Mutating a nanobody against a DUF2200 protein

The target is a DUF2200 domain-containing protein from Cyclobacterium qasimii, or possibly one domain of it: MHQVIEWLTGYDEKQQQALIASKATFETFFQQATLNPNVHLIKGLICGYRVEEITNQLTQQVRWLNKLVDELAKGKKMEKIMRVN

The starting nanobody, numbered sequentially along its chain, is: QVQLVESGGGLVQAGGSLRLSCAASGFTSNNYDAAWYRQAPGKEREWVAAIGPLGINPKYADSVKGRFTISRDNAKNTVYLQMNSLKPEDTAVYYCYVISGNFYWGQGTQVTVSA

Folding the sequences together gives this model.
Amino acid sequence: MHQVIEWLTGYDEKQQQALIASKATFETFFQQATLNPNVHLIKGLICGYRVEEITNQLTQQVRWLNKLVDELAKGKKMEKIMRVN
Amino acid sequence: QVQLVESGGGLVQAGGSLRLSCAASGFTSNNYDAAWYRQAPGKEREWVAAIGPLGINPKYADSVKGRFTISRDNAKNTVYLQMNSLKPEDTAVYYCYVISGNFYWGQGTQVTVSA
């Protein structure tokens, strides 16, 4: 879990715990993050949406997180979740 | 209309330094993530450095850590890549990249590092 969040946002485990404890909004969470630049390689369905078709910035960021967490829950290998280019 | 224009590339000897600039225009705010990618001849485009909207915790590929620094000046809508201790293997076209709901790429600037 924390490895997927770190790949997407650049937050290490300590930073993730601090943001949870402070109850940061998703807007604050992503404004302070450094997105992995390979997010353009995240594609596919989550909750009936094709992630690559979303253009609202915050919605897109939240759906990227949801997509990667879902892949982990479904047993996808970490090296496949962490898109490389 | 969104535009990314890279500048600062060129020829430099190994051990030298260059500073790349990416002038970003047409965005409605500074709330975007930016990065630099590079592509050497015959290779796939690879990520080099990334910086978020607030610039708090920039990230680097392992091959450039300690040598390259990404920064941004939000007043000028400009993203920088300071490249120090350059090596011949850093030779590539360097692309500015922005994430702001859509994905935006510059046209690239050539960096050539001679032995």

All structures and binding effects described here come from computational prediction, not from laboratory measurement.

The first step is I99R, in the nanobody's CDR3, where isoleucine rests against the target's L35. The variant ranks far worse than the starting design, and no reliable binding pose emerges. A long, charged arginine is probably a poor match for this hydrophobic contact.

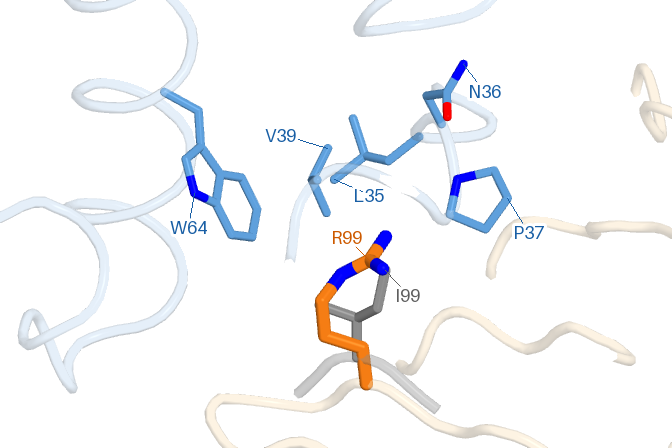
I99R near target L35, P37 and W64, with the old side chain in gray, the new one in orange and target residues in blue. Only one of the repeated predictions is pictured each time, with dashes for its possible hydrogen bonds; some don't hold up in repeat predictions, and the text doesn't count them.

Next comes Y97W. This CDR3 tyrosine lies against target P37 and hydrogen-bonds to its backbone and to target H40. Predicted affinity is about unchanged, so the starting design remains the incumbent, the best so far. Tryptophan loses both bonds but covers target P37, V39 and H40, while the nanobody's Y37 picks up a bond to H40. The gains and losses may simply cancel.

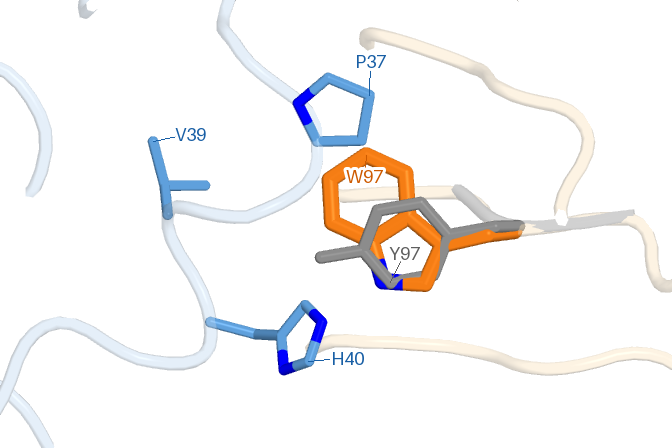
Y97W beside target P37, V39 and H40.

A34M + S100D changes a CDR1 alanine with no steady target contact and a CDR3 serine that grazes target Q57. The calculation strongly disfavors the pair and cannot place it with confidence. Methionine might crowd the nanobody's interior, or aspartate might bring an unwelcome charge, but the effects cannot be separated.

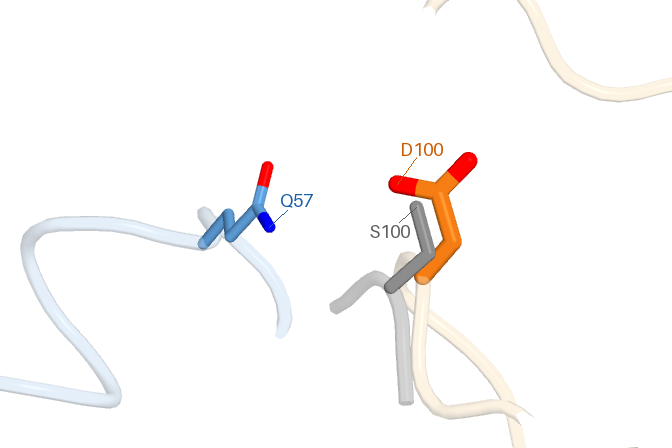
S100D near target Q57, with the variant laid onto the earlier design's pose.

L54H + F103H replaces a CDR2 leucine lying on target Q31 and Q32 and a CDR3 phenylalanine lying on target H40 and W64. This is expected to be a much weaker binder, with no dependable pose. Both sites trade a nonpolar side chain for a more polar ring, and either could be responsible.

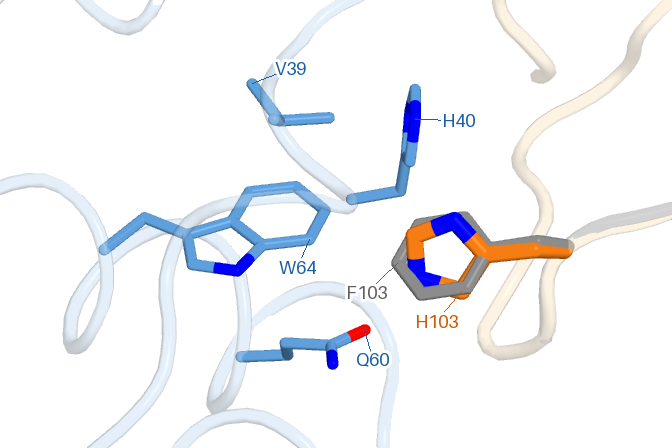
F103H near target V39, H40, Q60 and W64.

L54N changes that same leucine, over target Q31 and Q32, by itself. It is expected to reduce affinity sharply, and the pose is again uncertain. Asparagine is close to leucine in size, so its polar amide may be what sits badly here.

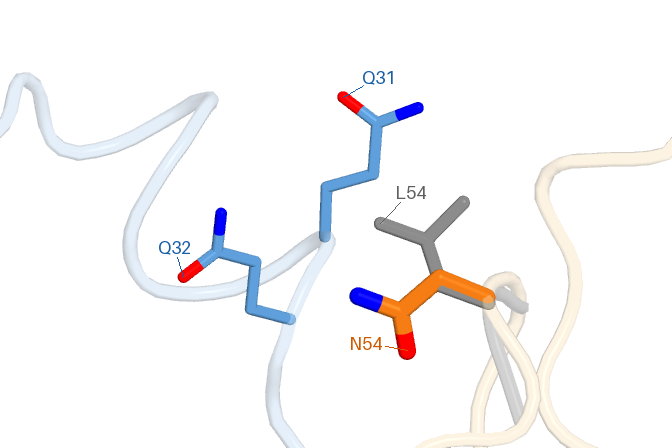
L54N next to target Q31 and Q32.

A34S + S100Y returns to the alanine without a steady contact and the serine at the edge of target Q57. The pair ranks better and becomes the incumbent. S34 still has no consistent contact, whereas Y100 now lies against Q57. A broad ring covering the glutamine is a plausible source of the gain, though neither mutation is tried alone.

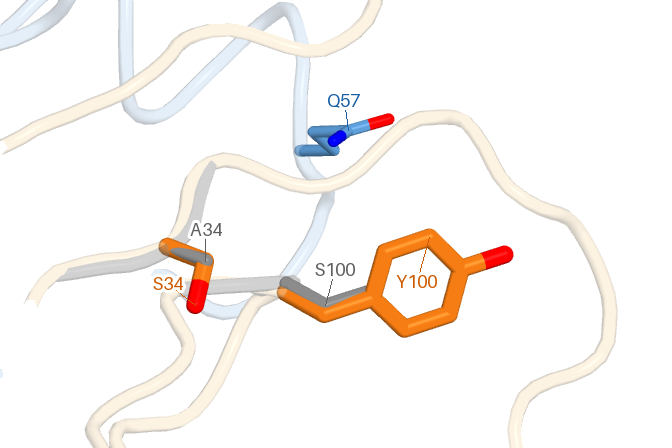
S100Y and A34S, with target Q57.

D33N alters a CDR1 aspartate that sits against target L35 and hydrogen-bonds to its backbone. The mutation is expected to enhance affinity, and it joins A34S + S100Y in the incumbent. Asparagine makes the same contacts, so they do not explain the gain. A neutral amide may be easier to bury beside leucine than a charged carboxylate.

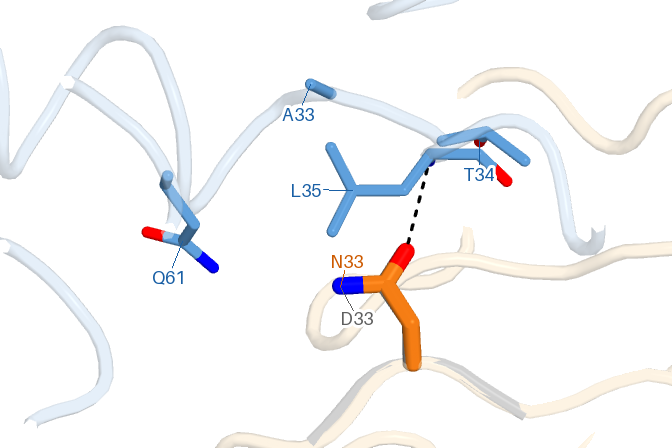
D33N among target A33, T34, L35 and Q61.

K59G + Y97W combines the earlier swap over target P37 and H40 with removal of a CDR2 lysine, which touches target G10 and T34 and bonds to the G10 backbone. The result ranks worse than the incumbent. G59 only brushes T34, W97 sits as it did before, and the nanobody's I99 and W105 lose contact with target L35 and H40, respectively. Because Y97W was neutral on the starting design, the missing lysine is the likelier cause.

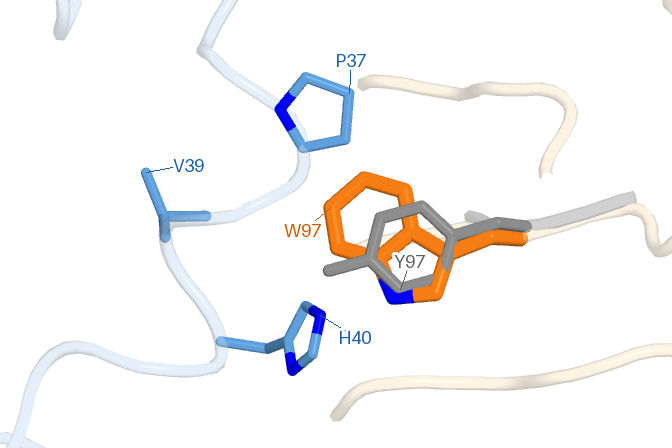
Y97W against target P37, V39 and H40.

A50T + K59S changes a CDR2 alanine touching target P37, along with the lysine that reaches target G10 and T34. A weaker binder is expected. T50 contacts T34 instead of P37, S59 no longer reaches G10, and the framework's Y37 loses its bonds to target P37 and N38. Either mutation could matter, but this is another decline in which the lysine's bond is lost.

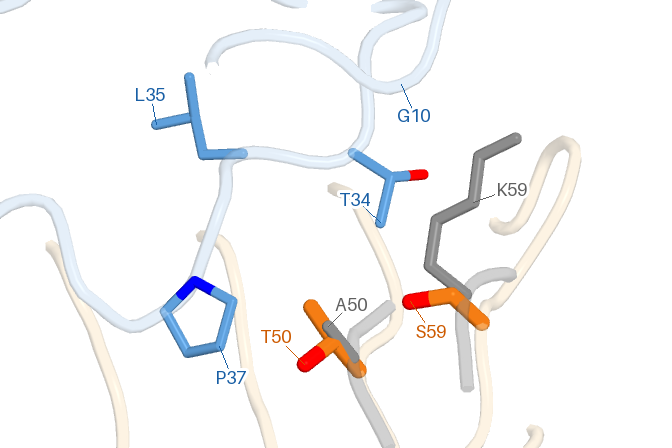
A50T and K59S near target G10, T34, L35 and P37.

I99T + F103V shrinks two CDR3 side chains: isoleucine, which in the incumbent touches target L35 and W64, and phenylalanine, on target H40 and W64. The calculation disfavors this by a wide margin. T99 makes only glancing contacts and V103 keeps just H40. Leaving the large hydrophobic ring of W64 poorly covered is a likely reason.

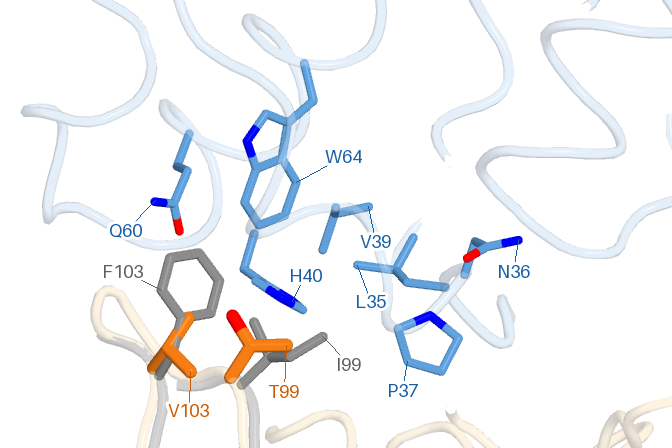
I99T and F103V near target L35, H40, Q60 and W64.

A50N + F103N puts amides in place of the alanine on target P37 and the phenylalanine on target H40 and W64. It ranks far worse. N50 gains a bond to the backbone of target L35, but N103 loses W64, and the nanobody's Y37 gives up its bonds to target P37 and N38. One new hydrogen bond apparently cannot make up for those losses.

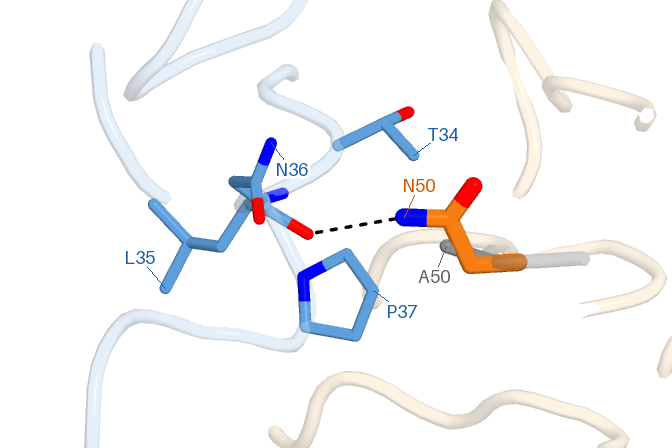
A50N beside target T34, L35, N36 and P37.

G52K adds a long side chain to CDR2 where glycine just skims target A33 and T34. Affinity is expected to drop steeply, and the prediction settles on no clear pose. There is probably too little room for lysine so close to the target's loop.

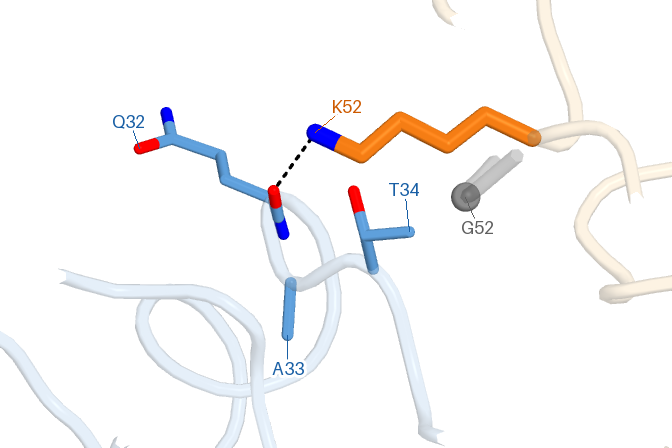
G52K near target Q32, A33 and T34.

A50I enlarges the alanine on target P37, this time with no other mutation. It ranks about level with the incumbent, which stays. Isoleucine touches both target T34 and P37, perhaps offsetting the loss of the nanobody's A35 and Y37 packing on P37 and of the Y37 bond to target N38. That bond also vanished in the other position 50 variants, so its loss alone is unlikely to explain their decline.

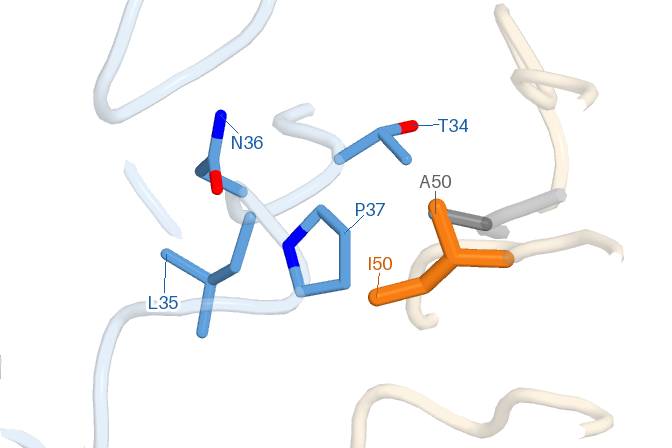
A50I beside target T34, L35, N36 and P37.

L54T revisits the leucine over target Q31 and Q32. The calculation neither favors nor disfavors it, and leucine is kept. Threonine holds on to Q32 alone. Given the asparagine result, the site may tolerate some polarity provided the side chain retains a nonpolar part, such as threonine's methyl group.

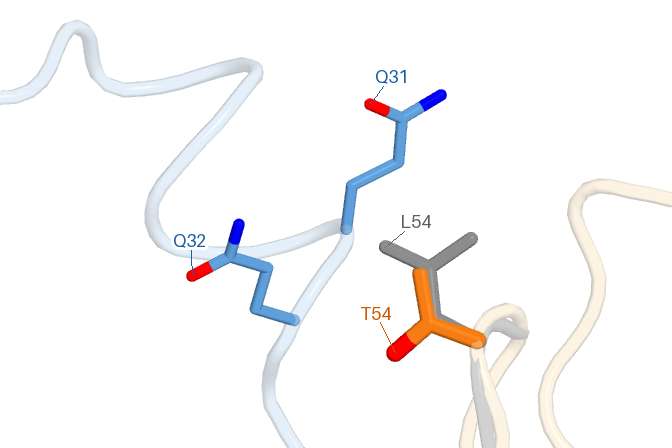
L54T next to target Q31 and Q32.

N33L + A35M changes two CDR1 residues, the asparagine bonded to the backbone of target L35 and the alanine against target P37. This variant is expected to be a far weaker binder and has no trustworthy pose. Leucine's side chain cannot make the hydrogen bond, and methionine may overfill the space by the proline. Either could account for the result.

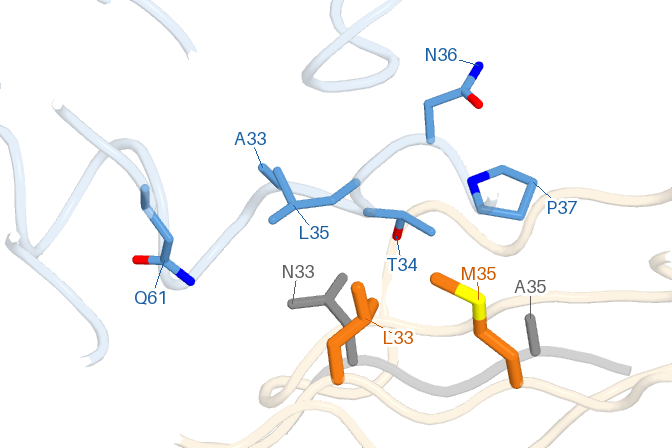
N33L and A35M along target T34, L35, N36 and P37.

Y32H + G101F alters a CDR1 tyrosine in slight contact with target Q57 and a CDR3 glycine whose backbone bonds to target Q60. The pair is heavily disfavored by the calculation, which leaves the pose unresolved. A bulky ring in place of glycine could disturb the loop, although the histidine may also contribute.

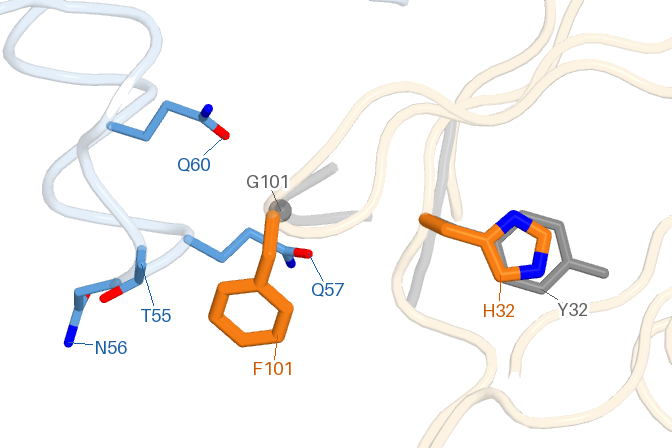
G101F and Y32H near target T55, N56, Q57 and Q60.

G52S places a small side chain on the glycine next to target A33 and T34. It is expected to reduce affinity. S52 contacts target Q32 and A33 and makes a backbone bond to T34, and the nanobody's L54 and N57 gain bonds too. However, its A35 loses target P37, and its Y37 loses the bond to target N38 and the packing on H40. Even serine may shift the fit, consistent with the tight space inferred from lysine.

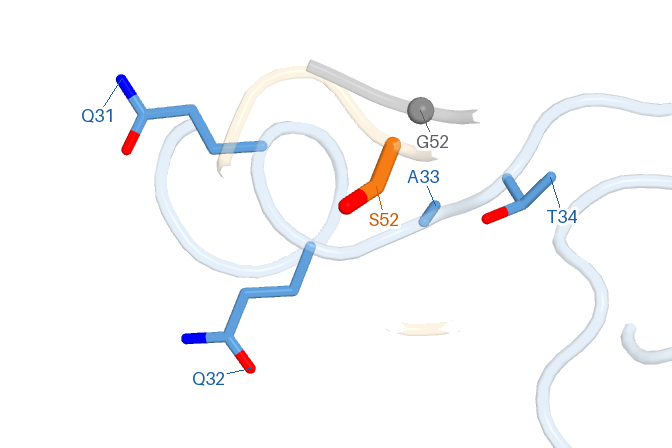
G52S beside target Q31, Q32, A33 and T34.

G101A adds a single methyl group to the glycine bonded to target Q60. The variant ranks far worse. The backbone bond survives, but the nanobody's Y37 and W105 no longer pack against target H40, and its I99 leaves target L35. CDR3 may need a backbone shape or a close approach that only glycine allows, which would also fit the phenylalanine variant.

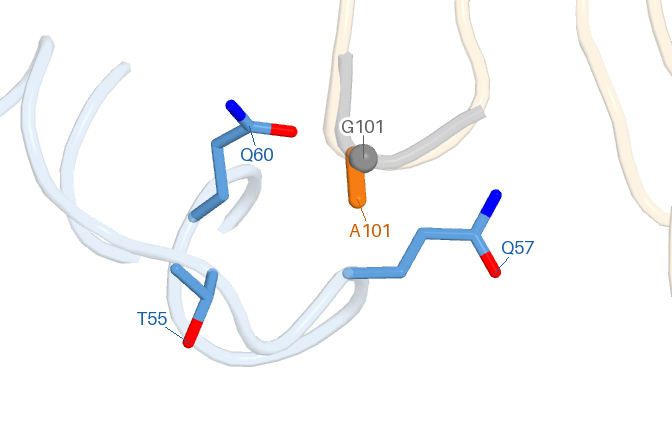
G101A near target T55, Q57 and Q60.

The best design overall carries D33N + A34S + S100Y. It ranks far better than the start, and its interface is predicted with confidence: QVQLVESGGGLVQAGGSLRLSCAASGFTSNNYNSAWYRQAPGKEREWVAAIGPLGINPKYADSVKGRFTISRDNAKNTVYLQMNSLKPEDTAVYYCYVIYGNFYWGQGTQVTVSA

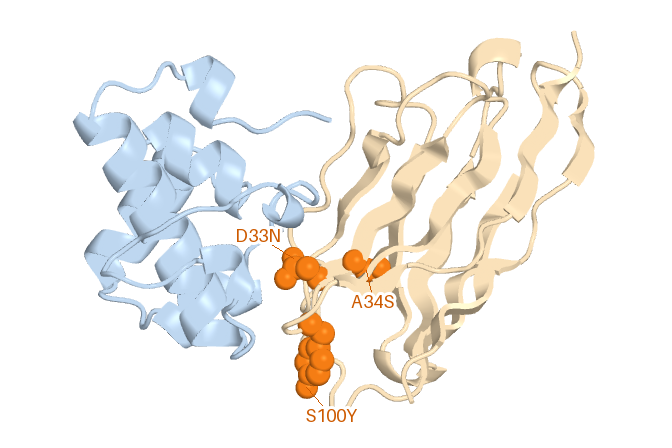
The final complex, with the target in pale blue, the nanobody in pale orange and the side chains that differ from the start as orange spheres.

The predictions favor a binder that closely surrounds the target's loop from T34 to N38. Target P37 is enclosed by the nanobody's A35, A50, Y37, W47 and Y97, with the two tyrosines also supplying hydrogen bonds. Beside target L35, position 33 does better with a neutral amide than with aspartate. Target L35, H40 and W64 appear to want substantial hydrophobic partners, here I99 and F103. The nanobody's K59 seems worth keeping for its reach to target G10, and Y100 over target Q57 is favored, at least in combination with S34.

There is some latitude: tryptophan at binder position 97, isoleucine at 50 and threonine at 54 each leave predicted affinity about the same. The calculations argue against arginine at 99, asparagine at 54 and combinations that shrink the side chains over target W64. They also favor keeping the nanobody's G52 and G101, where even a small side chain is expected to weaken binding.